# Shaping a minibinder against a DUF4296 protein

The surface covered by the binder was a helical face of a DUF4296 domain-containing protein from Bacteroidota, where methionine, leucine and aromatic side chains lay beside charged and polar ones.

Target sequence: MRKSLVFSLWCLAALLFSCGEKVKEQPSLSNEKISHIMADLFTAEAATNGLSGYPKDSLMQVYFKQVLDMHGVSKEEYEKDLRLISNDLPRMEAIVKNAEALLSPEKKEENTENK

Starting minibinder, 94 residues: SRKAALKFLANFMSERVQDLIFDVHAFNNSDDGDEDEETKKEIKKALKEEAKEILEDVKKLIKIFKEEGADEDDIEKLKKMAKILKEIIKELEQ

Backbone model:
Amino acid sequence: MRKSLVFSLWCLAALLFSCGEKVKEQPSLSNEKISHIMADLFTAEAATNGLSGYPKDSLMQVYFKQVLDMHGVSKEEYEKDLRLISNDLPRMEAIVKNAEALLSPEKKEENTENK
Amino acid sequence: SRKAALKFLANFMSERVQDLIFDVHAFNNSDDGDEDEETKKEIKKALKEEAKEILEDVKKLIKIFKEEGADEDDIEKLKKMAKILKEIIKELEQ
């Protein structure tokens, strides 16, 4: 299990937000921003290749937090936006395509050789 | 690219389910003496509501996977997630 130990605090925060919130929000992050975050998460997952099960899941949890921190985005904000977009397959498809393009061998030849 | 998006979405749902399982487990085993009964009921209600939200999203994704002709193994994984979520919701309603 690669879950955070701050679980109880997260539940209390959710209680505070349940009062008068609006669940039908539009995504706050742009498609391009989400694509960049996603590309960084794909790179982080590739760095865990050779691991599986609990060690991989645990390390991915750490990288997930680091990637989001780097983009100035909270886990809750990112997950909320993905949830909103998940009902729009064409938009999600475009976001993933852009993220994959950021990782293409042509772009890696310019900045991140051997990846 | 549509298959990559669907696979990403399935992984995203798996992460949400794993986070919820961890959260429910921690709730059941956390510092019970630190919080009053009213606070525990509010936390339990929040966990149940989150489980219901994830279940709705998983159900929608199963429908999409079937419409796109996704691999039966991938559909089965989503169905297992839905089953786990239904069990969590039932447990939290006690």

Every structure and effect described here came from computational prediction of the interface, not from measurement.

At the start, the binder's first helix laid A5, L6, F8, L9 and F12 across a patch that included target M38, F42, L82, L89 and M92. At either end, binder R2 and D19 formed salt bridges with target E93 and K75, respectively.

## The central hydrophobic patch

The first mutant combined F to Y at position 8, E to F at 15, Q to N at 18 and E to Y at 50. Predicted binding was much stronger. Binder Y8 kept the old ring's packing, reached target M92 and hydrogen-bonded to target Y78. The other positions had lacked stable contacts. Now, in a shifted pose, F15 met target F64 and Q61, N18 grazed the surface, and Y50 hydrogen-bonded to target E79. No mutation could be credited alone, and all four were carried forward.

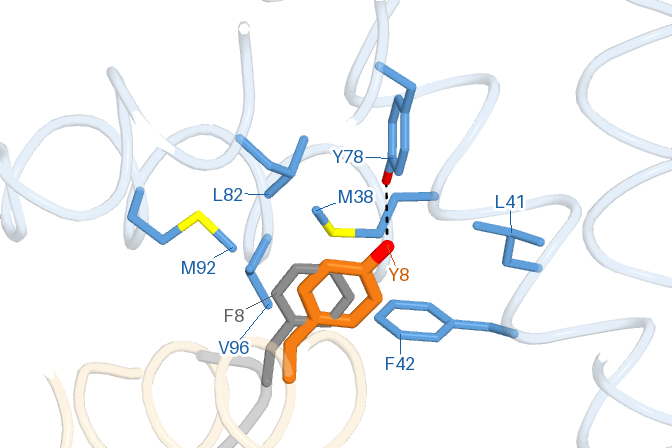
F to Y at position 8, with the old side chain gray, the new one orange and target residues, including M38, F42 and Y78, blue. Dashes in these pictures mark polar contacts in a single prediction; the description keeps to bonds found in a majority of the models.

Pairing L to Y at position 9 with D to S at 19 reduced predicted binding. Binder Y9 kept leucine's contacts with target S86 and M92 and hydrogen-bonded to the backbone of target L82. However, the pose moved, Y8 lost target L82 and M92, and the salt bridge to target K75 disappeared.

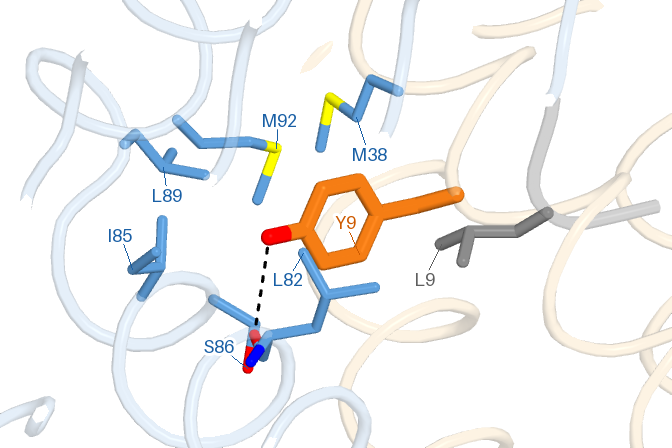
L to Y at position 9, beside target L82, S86 and M92.

Alone, L to Y at position 9 scored far below the best design so far. No reliable pose emerged, but tyrosine may have been too bulky for leucine's place.

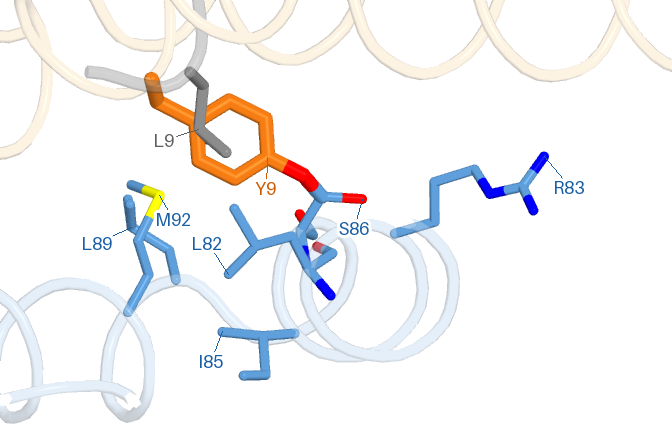
L to Y at position 9, among target L82, S86, L89 and M92.

With Y to M at position 8, the modelled interaction got much weaker. Methionine still touched target M38, F42 and M92 and reached V96, but lost L82 and the hydrogen bond to Y78 as the binder shifted. Hydrophobicity alone was apparently no substitute for a ring bearing a hydroxyl.

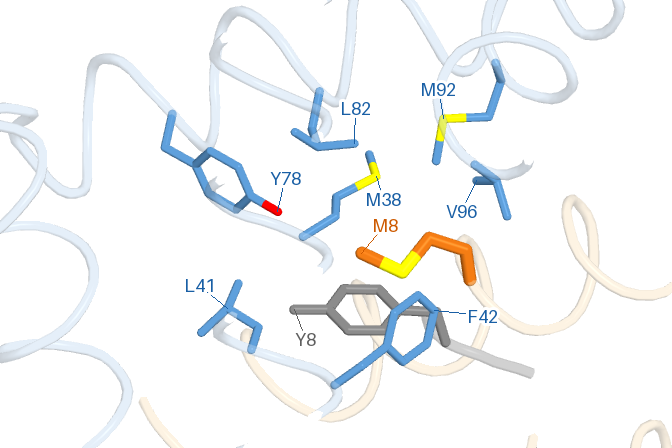
Y to M at position 8, near target M38, F42 and Y78.

## The patch and its polar borders

The next mutant carried D to S at position 19, E to L at 53, E to R at 56 and D to G at 57. It underperformed heavily in silico, and its placement was uncertain. The mutations removed the acids paired with target K75 and R83, and glycine could also have loosened the binder's second helix.

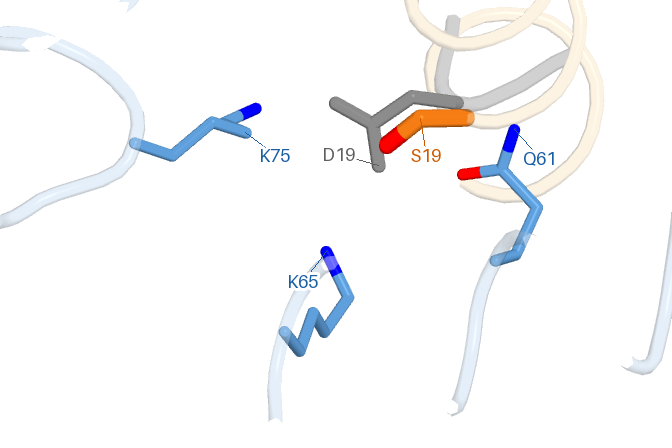
D to S at position 19, overlaid on the earlier pose near target Q61, K65 and K75.

Together, A to T at position 5, Y to R at 8, D to V at 23 and E to Y at 68 greatly reduced predicted binding. No dependable complex was available to inspect. Placing charged arginine against target M38 and F42 was one plausible cost.

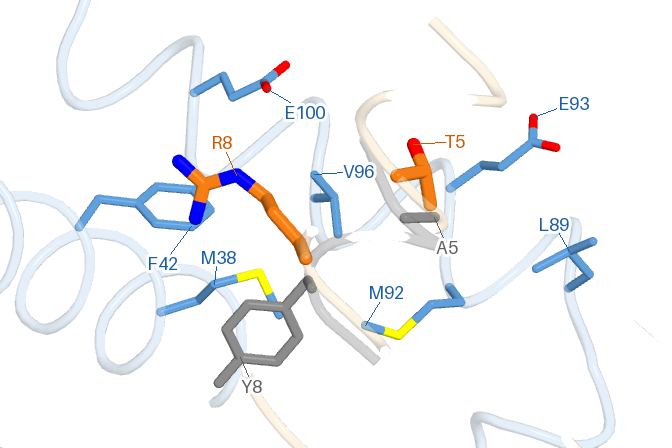
Y to R at position 8 and A to T at 5, overlaid on the earlier pose near target M38, F42, M92 and E93.

Changing only A to Q at position 5 made predicted binding much weaker. Alanine had sat against target M92 and E93, where a longer side chain probably lacked room, although the mutant's pose was unresolved.

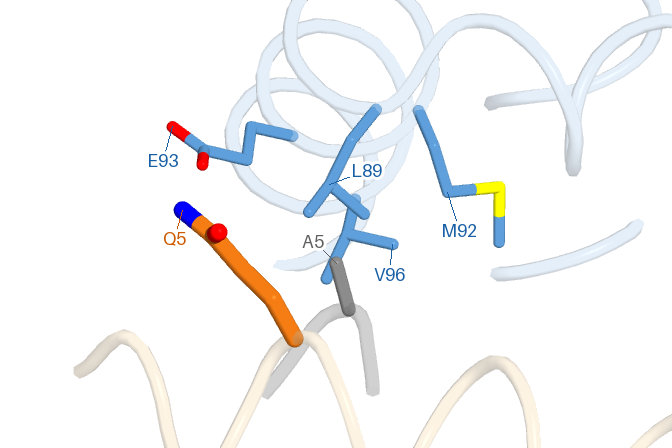
A to Q at position 5, superimposed on the earlier pose beside target M92 and E93.

After F to Y at position 15, predicted binding was essentially unchanged. Both residues lay against target F64 and made a backbone hydrogen bond to target Q61. Tyrosine's extra packing against Q61 brought no evident benefit, so phenylalanine stayed.

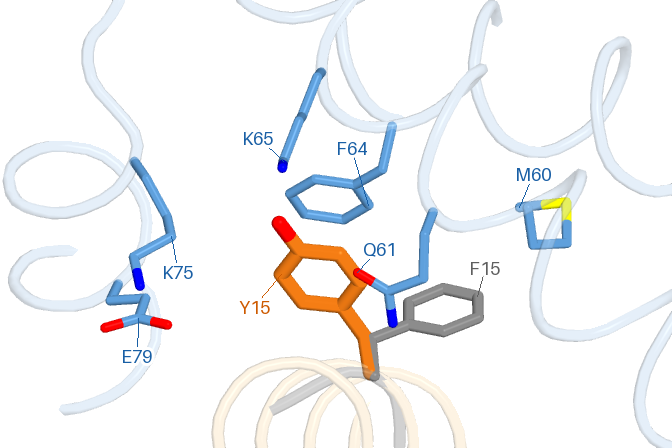
F to Y at position 15, with target M60, Q61 and F64.

A mutant with R to K at position 2, A to K at 5, L to E at 6 and R to L at 16 scored far below the best design so far. It could not be placed reliably. Possible causes included new charges facing target M92 and L89, and removal of the binder arginine paired with target E79.

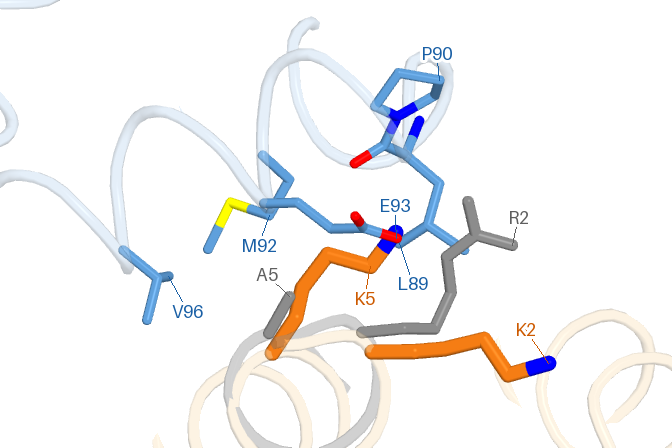
A to K at position 5 and R to K at 2, overlaid on the earlier pose near target L89, M92 and E93.

Combining A to K at position 10, S to Y at 14, Y to K at 50 and V to L at 58 weakened the modelled interaction. Of these, only position 50 consistently touched the target, trading packing and a hydrogen bond with target E79 for a salt bridge. Binder F15 also lost its backbone bond to target Q61. Charge pairs near solvent often yield little, which may have contributed.

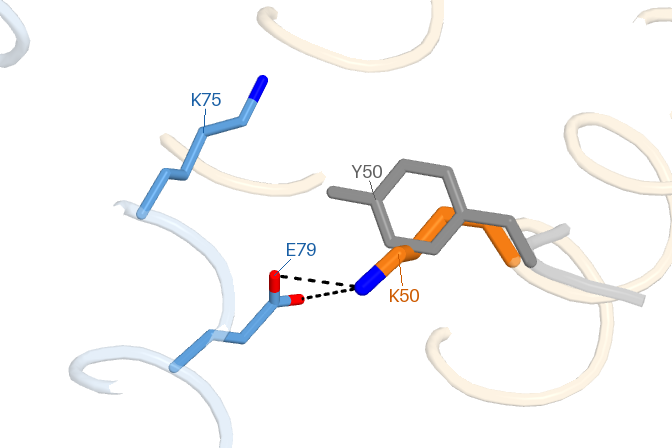
Y to K at position 50, beside target K75 and E79.

With L to Y at position 9 and T to E at 39, predicted binding was sharply reduced. The pose was indeterminate, but binder T39 had made no lasting contact, and Y9 alone had already produced a similar result.

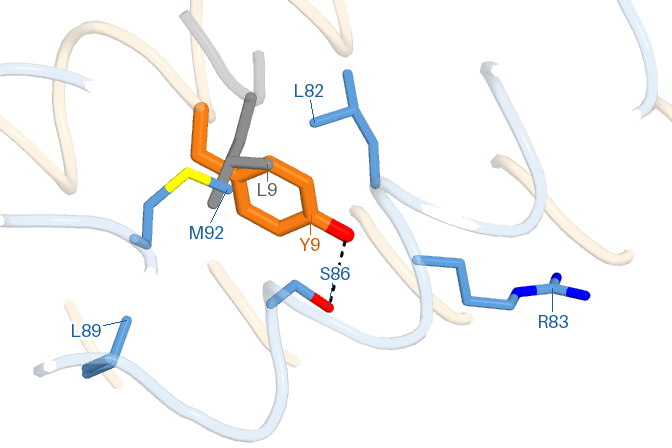
L to Y at position 9, near target L82, R83 and S86.

Another mutant joined R to E at position 2, L to V at 9, F to M at 12 and E to Q at 68. It underperformed by a wide margin in silico and gave no trustworthy pose. Binder E2 could have repelled target E93, while V9 and M12 may have thinned the central packing, where F12 had covered target Y78, E79 and L82.

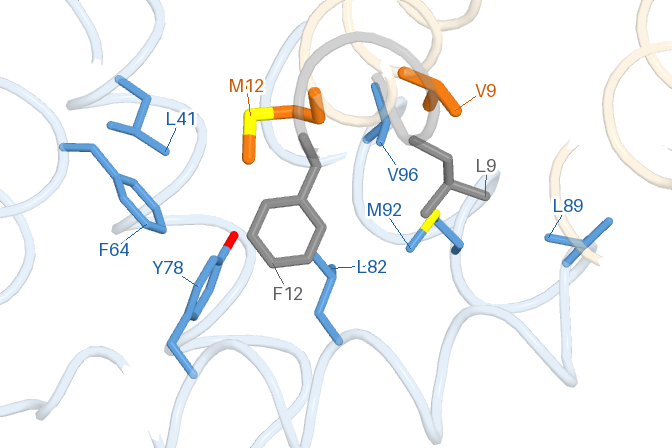
F to M at position 12 and L to V at 9, with target F64, Y78, L82 and M92.

Predicted binding was weaker with L to Y at position 9 plus F to L at 22. Binder Y9 again bonded to the backbone of target L82, and L22 gained contact with target Y54 and Q61. Yet binder L6 lost target L89, and Y8 lost target M92, again suggesting that Y9 disturbed its neighbors.

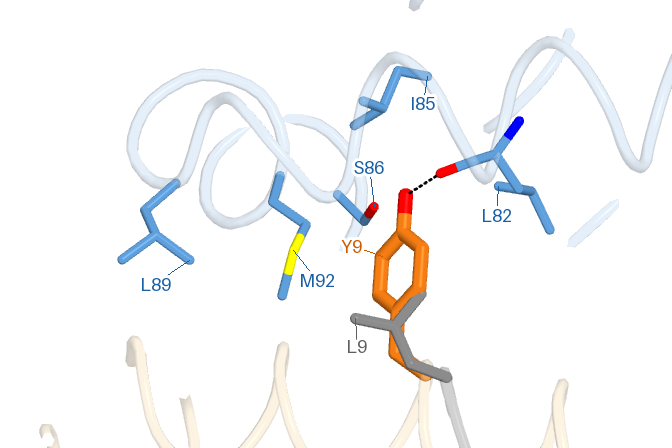
L to Y at position 9, alongside target L82, I85 and M92.

## The two ends of the first helix

The single mutation R to P at position 2 greatly improved predicted binding. Proline kept the packing against target L89 and E93 but gave up the salt bridge. Binder A4 and A5 gained backbone hydrogen bonds to target E93, and A4 reached target V96, although Y8 lost target M92. Proline suits the start of a helix and may have positioned the first turn's free amides toward the glutamate. This became the best design so far.

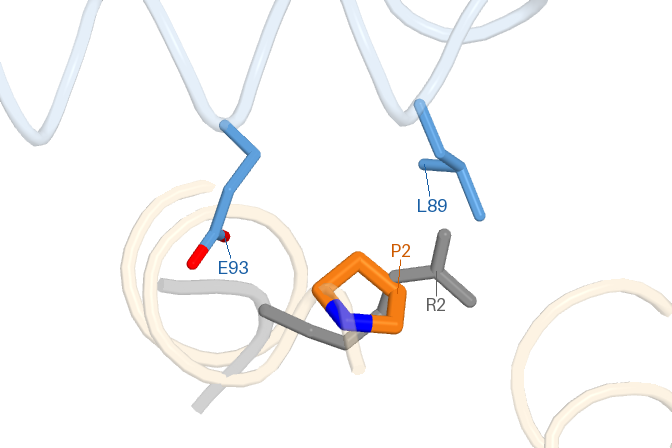
R to P at position 2, beside target L89 and E93.

The following mutant, with P to R at position 2, F to L at 27, D to E at 34 and K to E at 66, scored far below that design. The salt bridge to target E93 returned, while the backbone bonds from binder A4 and A5 vanished. The other mutated sites made no persistent target contact, which pointed to position 2.

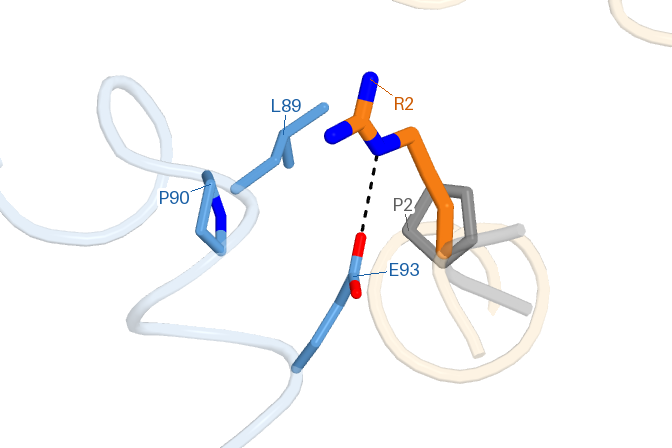
P to R at position 2, near target L89, P90 and E93.

With D to S at position 19 and F to L at 22, the modelled interaction got stronger. Binder S19 gave up the salt bridge to target K75 but hydrogen-bonded to target Q61, as did binder D23. Binder F22 had by now settled against target Y54, S58 and Q61; leucine kept the first two and exchanged Q61 for target D57. The smaller pair perhaps accommodated Q61 better. Both were retained, though each had earlier appeared in combinations that underperformed in silico.

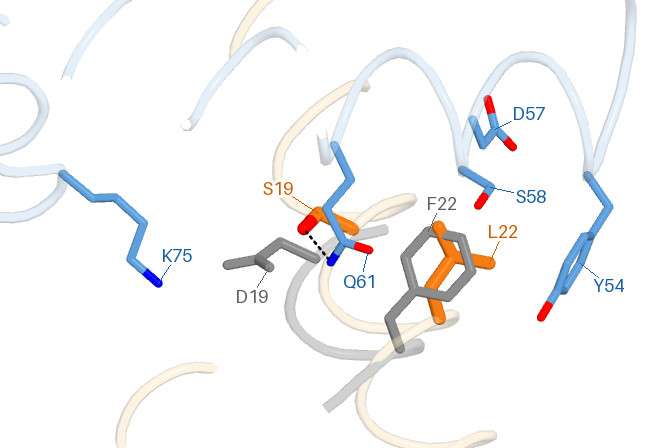
F to L at position 22 and D to S at 19, with target Y54, D57, S58, Q61 and K75.

Changing L to V at position 22 left predicted binding about the same. Valine touched the same target residues, Y54, D57 and S58, and binder H25 gained contact with Y54. This edge seemed to tolerate either aliphatic side chain, and leucine was kept.

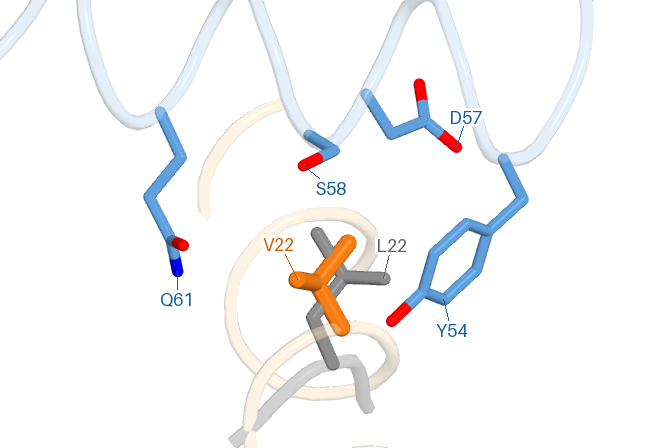
L to V at position 22, against target Y54, D57 and S58.

## What this surface wanted from a binder

The best design overall carried P2, Y8, F15, N18, S19, L22 and Y50. It far outperformed the start in silico, and its interface was predicted with confidence.

Final sequence: SPKAALKYLANFMSFRVNSLILDVHAFNNSDDGDEDEETKKEIKKALKEYAKEILEDVKKLIKIFKEEGADEDDIEKLKKMAKILKEIIKELEQ

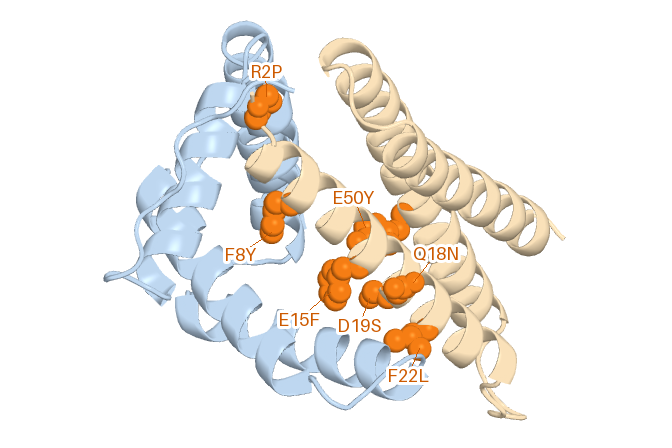
The final complex, with the target pale blue, the binder pale orange and side chains that differ from the start as orange spheres.

The predictions favored a helix with closely fitted central side chains: small A5 against target M92 and E93, leucines at 6 and 9, and rings at 8, 12 and 15. Tyrosine suited position 8, packing against target M38 and F42 while bonding to target Y78. Position 15 accepted phenylalanine or tyrosine.

Around that center, they favored proline at 2, with the nearby backbone bonded to target E93, and serine at 19 by target Q61 together with leucine or valine at 22. The best design also kept binder R16 and Y50 against target E79, and binder E53 and D57 against target R83, though none was tested alone.

The predictions disfavored tyrosine at 9, glutamine at 5 and methionine at 8. Less directly, they argued against putting charges on the hydrophobic patch or removing the acids facing target R83. An added salt bridge or hydrogen bond did not ensure stronger predicted binding when neighboring contacts were lost.